Redesigning a minibinder against a Digenea UspA domain-containing protein

The target was a UspA domain-containing protein from Digenea.

Target sequence: MSDNHGETSANQSDTQEDVSKSKGARRLILIAVDGSDHSERAFKFYLENIKEDGDQLKFIHVIEPVYTAPAFGVVMDLPQLPDMAQIMRRSAHDGEVLLKHFMQVAKEHGVKTEGLVLVDSNPGSAVVQMVEKLKANMIILGNRGVGIIRRTFLGSVSDYVLHHSHVPVVIVPPPSS

Starting binder sequence: MRRRRMDGLNFANEATYLRFRDFVIARHRETGSSEEDLEAFLELLDEMRSPLVLGEEDLDEPV

Predicted starting complex, target first:
């Protein structure tokens, strides 16, 4: 009796197979990224320490829409509609450029990849929801993003994801000082 | 081709889309922007309603 996943009766798959059998199911790993060094470090850590053959990566970038906190149009000088539209287009373009950078490096390391640009006012929640919708096996992110909150180790996105994820979370801090 | 395809996956937070759409309409009324500017922005919001999906084929674009 053969114990190979290809032709064993235990691994019966017509499609050679049995992708469910190579290390169990193939992993889908999400990496949340922004334009910060923290995201770059998180991805480098994946490549060096976590990566397994057959992984699939999806990079996720969340754009926060340009709109007021409630009832503050008078207090806030928001741009006119054409300028607001241009800001949104620029954010989408910048997100696309960012994701292509990560995807290109992942492809160079033999990792199958996609990129997702999402719009949401709560980036941490958007990430957790996408993990659930896509049935991802793991979410990786830096401890902070482009925003700066110096009183805590975790930024708002990583803090939210850590507390709400139902899958393993990898938070990658900066190297020692 | 694949830029807007996420079958079964819409805007991560549909409520966010609707609030932004309502905000844009209210801003139009407040500022008196042209109907053409409003329509262009609403079309942009509809484009962004679904995730932008990049596949590996998008990495080789000649642009």
């Amino acid at each position: 009796m053969s114990d190979n996943h290809g032709e064993t009766s235990a691994n019966q798959s017509d499609t050679q197979e049995d992708v469910s059998k190579s290390k169990g199911a193939r992993r889908l790993i999400l990496i949340a990224v922004d334009g910060s060094d923290h995201s770059e470090r998180a991805f480098k850590f994946y490549l060096e320490n976590i990566k397994e053959d057959g992984d699939q990566l999806k990079f996720i970038h969340v754009i926060e829409p340009v709109y007021t906190a409630p009832a503050f149009g008078v207090v806030m000088d928001l741009p006119q509609l054409p300028d607001m539209a241009q800001i949104m287009r620029r954010s989408a373009h910048d997100g696309e450029v960012l994701l292509k950078h990560f995807m290109q490096v992942a492809k160079e390391h033999g990792v199958k990849t996609e990129g997702l640009v999402l719009v949401d006012s709560n980036p941490g929640s958007a990430v957790v929801q996408m993990v659930e919708k896509l049935k991802a096996n793991m979410i990786i992110l830096g401890n902070r993003g482009v925003g700066i909150i110096r009183r805590t180790f975790l930024g708002s996105v990583s803090d939210y994801v850590l507390h709400h994820s139902h899958v393993p979370v990898v938070i990658v801090p900066p190297p020692s000082s | 081709m694949r830029r807007r395809r996420m079958d079964g996956l819409n805007f991560a937070n549909e409520a966010t889309y609707l609030r932004f759409r309502d905000f844009v309409i209210a801003r139009h009324r407040e500022t008196g922007s042209s109907e053409e500017d409003l329509e262009a922005f609403l079309e942009l919001l509809d484009e962004m309603r679904s995730p932008l999906v990049l596949g590996e084929e998008d990495l080789d674009e000649p642009v």

All structures and changes in binding described here were computed, not measured.

1. The predicted verdict on E56T/D58Q was reduced binding. In the binder's third helix, E56 had rested against target T113 and hydrogen-bonded to its backbone. The shorter threonine only grazed T113 and M103, which may have cost more than Q58 gained through a backbone hydrogen bond with target K100. The starting binder remained the template, the best design so far and the base for the next edits.

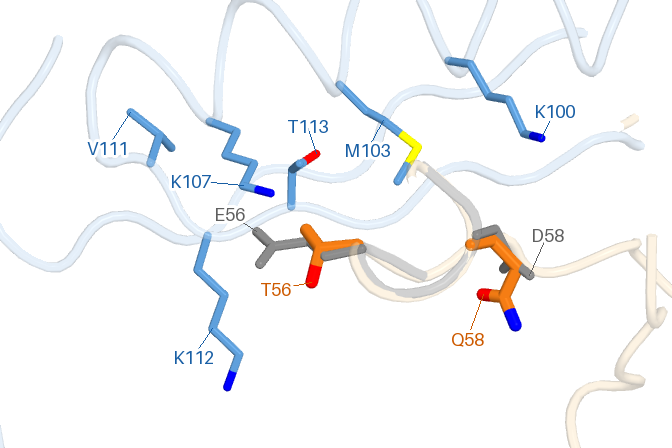
E56T/D58Q near target K100, M103 and T113, with old side chains in gray, new ones in orange and target residues in blue. Each close-up shows one of several predicted models, with close polar atoms joined by dashes; a bond that most other predictions lack is treated as absent in the text.

2. One would expect the R19E/F41M/L54I variant to bind more tightly than the template. In the binder's first helix, R19 had made no lasting contact, whereas E19 lay against target Y67 and hydrogen-bonded to Y67 and S121. In the second helix, M41 kept target M84 and A85 but gave up M88. On the binder's strand, I54 retained leucine's backbone pairing with target G115 and its contacts with E96, L99 and M103, and added K100. Either the new hydrogen bonds or the branched side chain's fit could have helped. All three edits were carried forward.

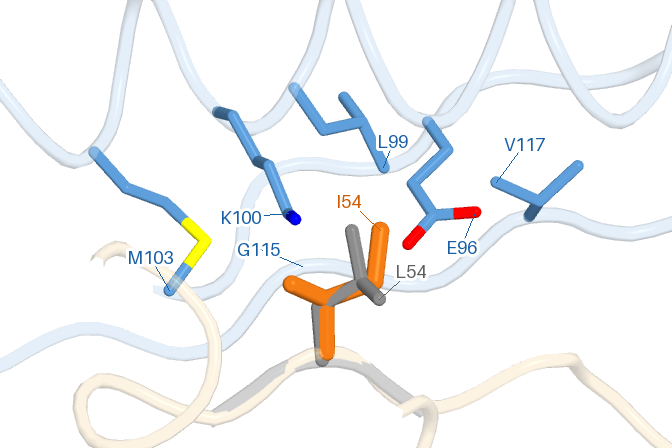
L54I among target E96, L99, K100, M103, G115 and V117.

3. When R2Q/I54K/L59R was modeled, the complex was greatly destabilized. Binder R2 lost its salt bridge to target E96, position 54 lost both its packing and its pairing with G115, and position 59 left K100 and M103. The binder settled into a different pose. Positive charges probably suited neither the greasy surface around target M103 nor the neighboring K100. The template was kept.

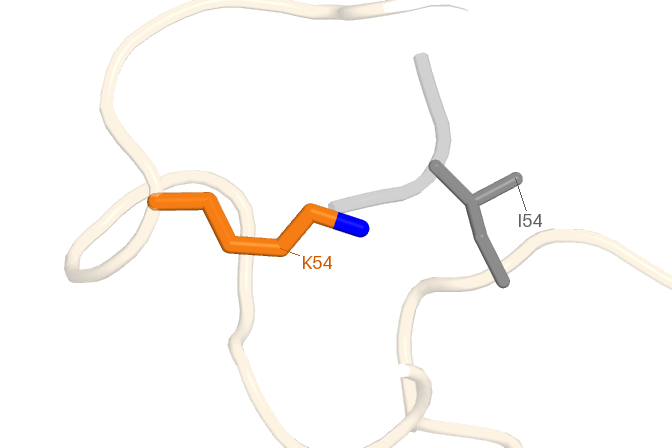
I54K, with the old binder laid onto the new pose and no target residue close enough to draw.

4. Introducing E19Y/E47R/D58N sharply decreased the predicted affinity. Binder Y19 hydrogen-bonded to the backbone of target T68, replacing glutamate's bonds to Y67 and S121, and nearby binder T16 lost its bond to the S121 backbone. Position 47 stayed clear of the target and N58 kept its backbone bond with target K100, so the disturbed polar network around S121 seemed the likeliest cause. None of the edits was retained.

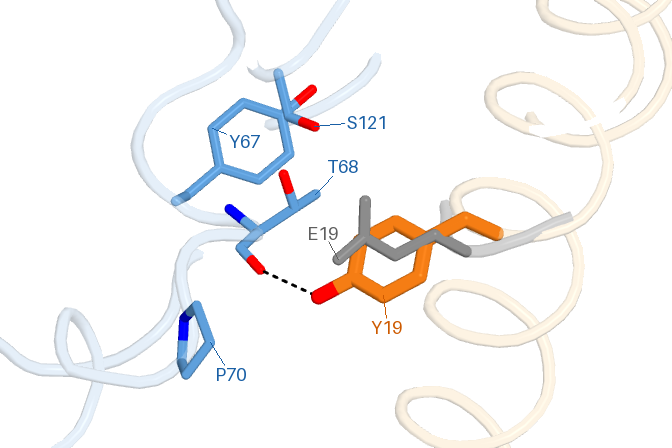
E19Y beside target Y67, T68, P70 and S121.

5. In this binder, F23Y/V53I/I54L was predicted to reduce binding. In the first helix, Y23 kept target Y67 and M84 but lost L78, perhaps because a hydroxyl fitted poorly in that nonpolar patch. I53 touched target L116 just as valine had, while the return to leucine at 54 gave up target K100. Even conservative edits apparently loosened the fit, and the template stood.

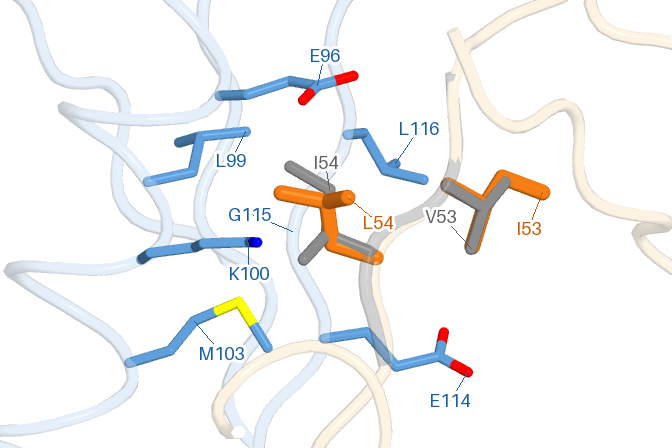
I54L and V53I with target E96, K100, M103, G115 and L116.

6. For E19L/L44F, the computed verdict was greatly reduced binding. Leucine at 19 could not make glutamate's hydrogen bonds and lost touch with the target, while binder N13 and T16 lost bonds to the backbone of target V119 and S121. In the second helix, F44 traded target A85 for M88 and kept R89. Binder F20 lost M88, suggesting that the new ring crowded it out. Both edits were dropped.

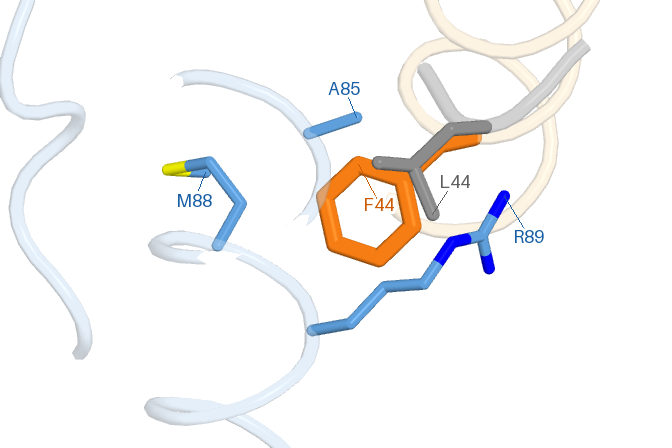
L44F against target A85, M88 and R89.

7. The F20M/L44E variant would be expected to bind more weakly than the template. Binder F20 had bridged target loop residues P65, V66 and Y67 and helix residue M88. Methionine kept P65 and Y67 and reached V119, but lost V66 and M88. E44 formed a salt bridge with target R89 while leaving A85. The new charge pair may not have repaid the lost nonpolar packing, and the template was unchanged.

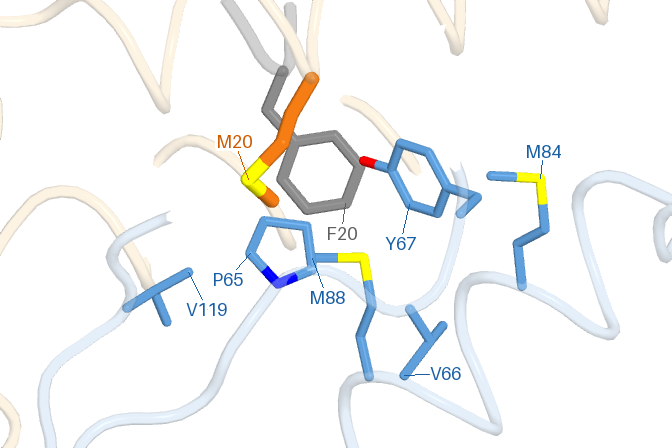
F20M among target P65, V66, Y67, M84, M88 and V119.

8. Modeling F11I/A12M stabilized the complex. Both positions lay in the loop before the binder's first helix. F11 had touched target M130 and K133, and isoleucine added L118 and Q129, spanning the target's strand and adjacent helix. A12 had only brushed target K133, whereas the longer methionine reached V119. Better nonpolar coverage plausibly outweighed the losses, which included binder N13's bond to the V119 backbone. This variant became the template.

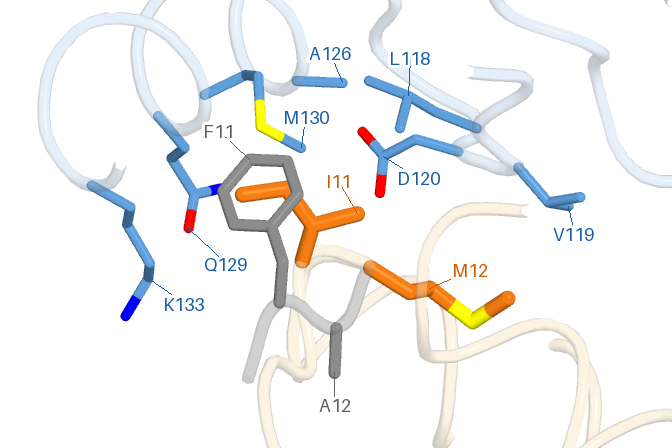
F11I/A12M near target L118, V119, Q129, M130 and K133, with the old binder laid onto the new pose.

9. Introducing I11W/T16R/V63E lowered the predicted affinity. The bulky W11 lost target Q129. R16 made a salt bridge with target D120 and a hydrogen bond to S121, but lacked threonine's close packing on both and its bond to the S121 backbone. At the binder's C-terminus, V63 had lain against target H93, V97 and K100, while glutamate merely skimmed K100. Compact side chains seemed to fit these sites better, and the template was kept.

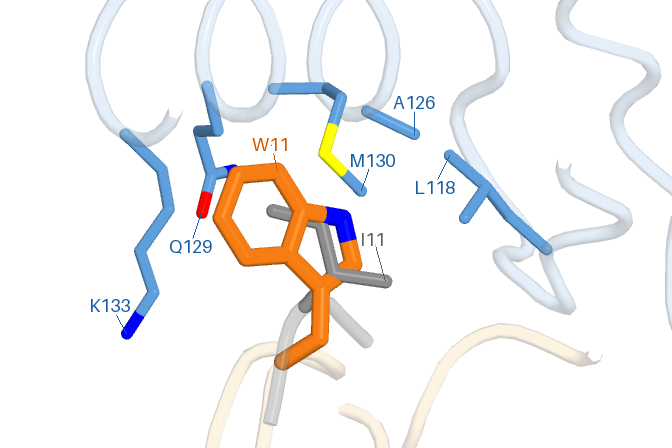
I11W beside target L118, A126, Q129, M130 and K133.

10. In the model, L9Q/L59I reduced binding. Binder L9 had covered target M130 and K133, but the polar glutamine kept only a glancing contact with K133. In the third helix, I59 held target M103 and exchanged K100 for Q104. Binder I11 also lost target Q129, and binder P51 lost M130, so thinner coverage of that target helix may explain the result. Neither edit was adopted.

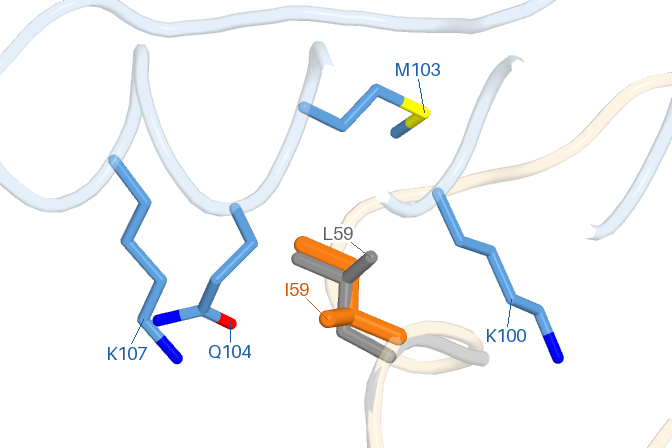
L59I near target K100, M103, Q104 and K107.

11. The prediction for R3Q/E30M was reduced binding. Near the binder's N-terminus, R3 had formed a salt bridge with target E96, and neutral glutamine made no persistent contact. Position 30, in the first helix, stayed off the target before and after. The lost charge pair was the most direct explanation, though binder I11, T16 and P51 also lost contacts. The template stayed in place.

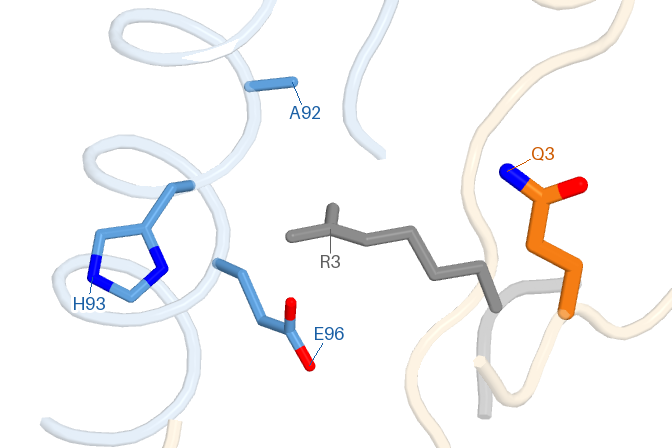
R3Q near target A92, H93 and E96.

12. One would expect R4A/L52M to bind far more weakly than the template. Binder R4 had only grazed target E114, and alanine lost even that. On the strand, M52 kept leucine's packing and backbone pairing with target V117 and added A92 and E96. These local changes did not explain so large a drop, although binder T16 lost hydrogen bonds to target D120 and the S121 backbone. The variant was set aside.

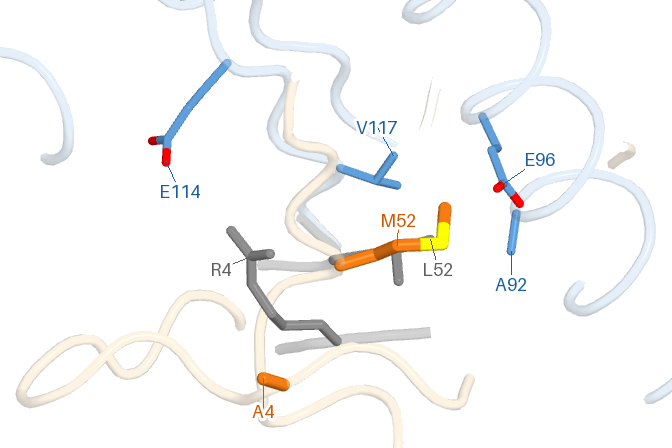
L52M and R4A with target A92, E96, E114 and V117.

13. When I11M/R27K/I54A was modeled, the complex was strongly destabilized. M11 left the target's Q129–K133 helix for strand residues V117 and V119. In the binder's first helix, R27 had hydrogen-bonded to the backbone of target L78 and lain against L78 and M84, whereas lysine touched only L81. A54 still paired with target G115, but its methyl group reached only M103. Backbone pairing apparently could not offset these combined losses, and the template was retained.

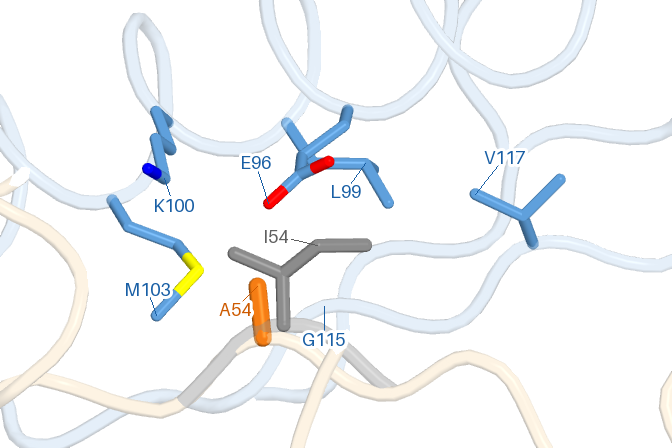
I54A among target E96, L99, K100, M103, G115 and V117.

14. Introducing N10I/N13S increased the predicted affinity. In the loop before the binder's first helix, N10 had made no stable contact, and isoleucine lightly touched target K133. S13 kept asparagine's backbone hydrogen bond with target D120 and also bonded to it through the side chain. A short hydroxyl is a good partner for aspartate and probably contributed, though neither edit was tested alone. Both entered the template.

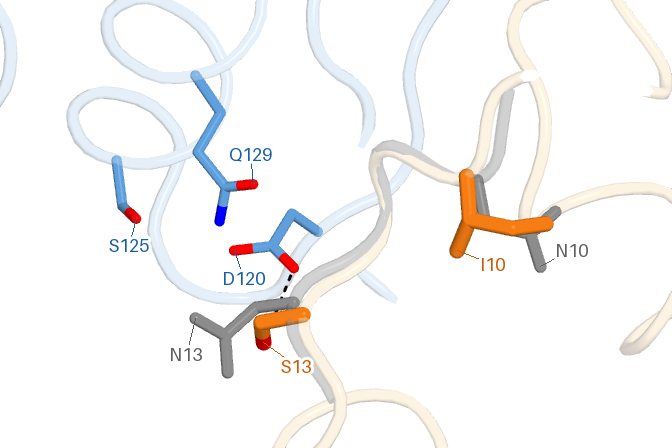
N13S and N10I near target D120, S125 and Q129.

15. In this binder, L9E/F20M/V63I was computed to weaken binding. E9 formed a salt bridge with target K133 but gave up M130. M20 gained a backbone hydrogen bond with target Y67 yet lost V66, as in variant 7. I63 kept target H93 but lost E96, V97 and K100. New polar bonds again seemed a poor exchange for packing, and the edits were discarded.

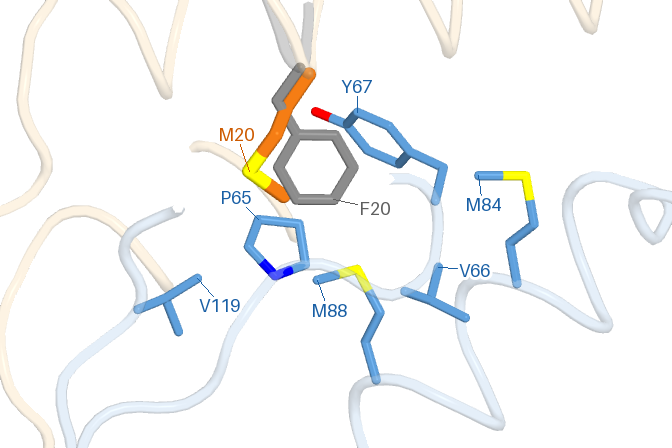
F20M beside target P65, V66, Y67, M84, M88 and V119.

16. The modeled verdict on M1V/M48Q was reduced binding. Binder M1 had only brushed target E96, and valine made no lasting contact. In the second helix, Q48 touched target M88 and V119 just as methionine had. The contacts alone did not account for the loss, but placing a polar amide between nonpolar side chains may have been costly. The template did not change.

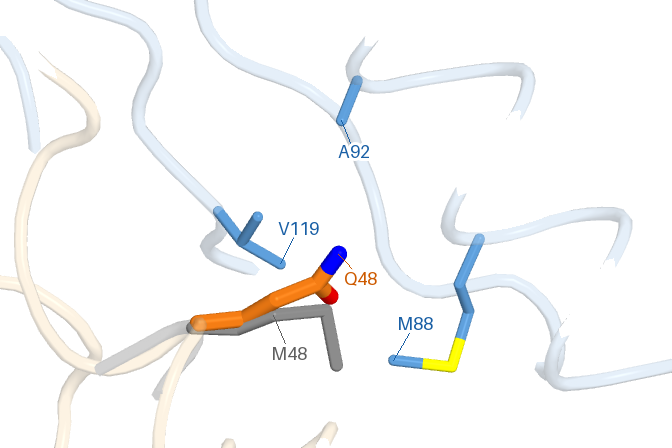
Close-up of M48Q with target M88, A92 and V119.

17. The I54T/E56A/P62V variant would be expected to bind much more weakly than the template. All three positions came away from the target: 54 from G115 and the helix around M103, 56 from T113, and 62 from its faint contact with K100. The binder rearranged, with its L9 and I11 now pairing with target V117. The smaller, more polar T54 and the loss of glutamate at 56 probably undermined the original anchoring. The template was kept.

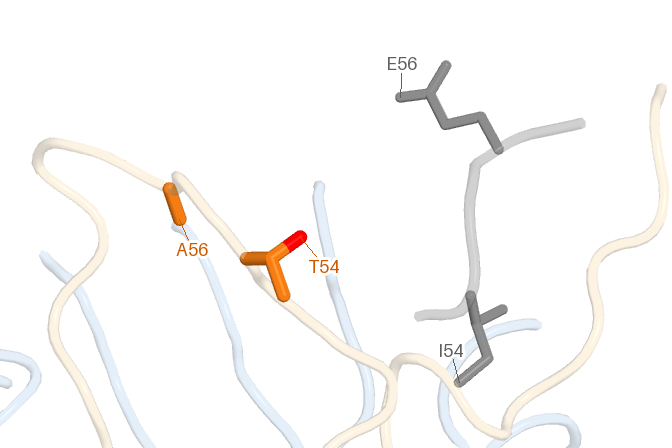
I54T/E56A, with the old binder laid onto the new pose and no target residue near enough to draw.

18. Modeling S33Q/L38S/M41N greatly destabilized the complex. Binder S33, in the loop between the first two helices, and L38, in the second helix, had both touched target L81, and neither replacement did. M41 had lain against target M84 and A85, whereas asparagine only grazed D83 and A85. Binder D37 also lost target P82. The polar replacements at 38 and 41 probably left this hydrophobic patch poorly covered, and the edits were not kept.

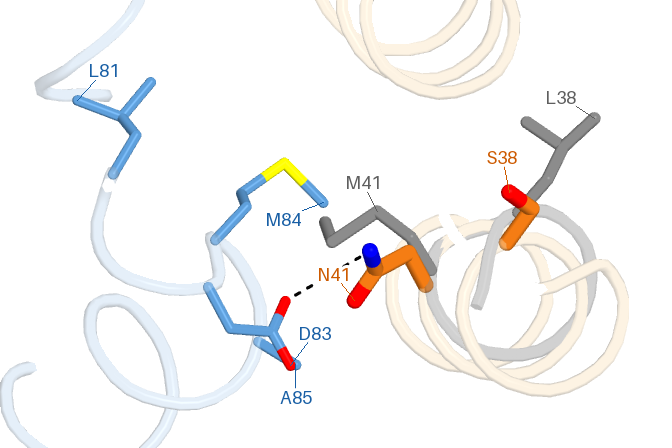
M41N and L38S near target L81, D83, M84 and A85.

The best design overall was variant 14, which carried N10I/F11I/A12M/N13S/R19E/F41M/L54I. It was predicted to bind far better than the starting binder, with a confidently modeled interface.

Final binder sequence: MRRRRMDGLIIMSEATYLEFRDFVIARHRETGSSEEDLEAMLELLDEMRSPLVIGEEDLDEPV

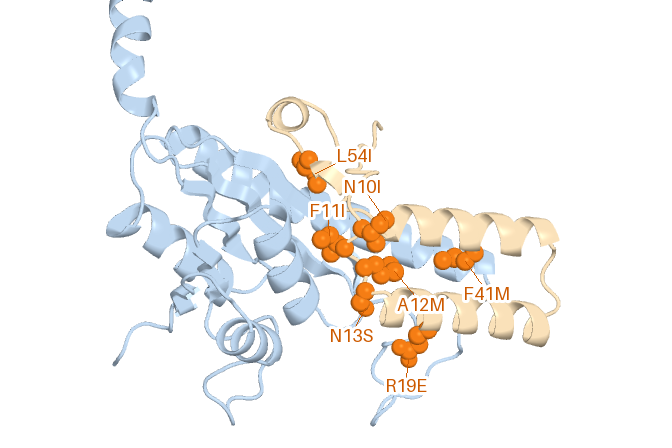
The final complex, with the target in pale blue, the binder in pale orange and side chains that differ from the start as orange spheres.

Because every variant combined edits, preferences at single positions remain inferences. The predictions favored a binder strand paired with target G115 and V117, with leucine at 52 and isoleucine at 54, the latter joining L59 against target K100 and M103. They also favored broad nonpolar coverage: binder L9, I11 and M12 over target L118, V119, M130 and K133; F20 and F23 against the Y67 loop; L38, M41, L44 and M48 along target L81–R89; and V63 beside target H93 and V97.

The favored polar residues had specific partners. Binder S13 and T16 supplied small hydroxyls for target D120 and S121, E19 sat against target Y67, and R27 and E56 bonded to the backbone of target L78 and T113. Keeping R3, a potential partner for target E96, was also favored.

The predictions argued against small, polar or charged residues at 54, against polar replacements at 9, 38, 41 and 48, and against large rings at 11, 19 and 44. Above all, they favored keeping close nonpolar packing over trading it for a new salt bridge.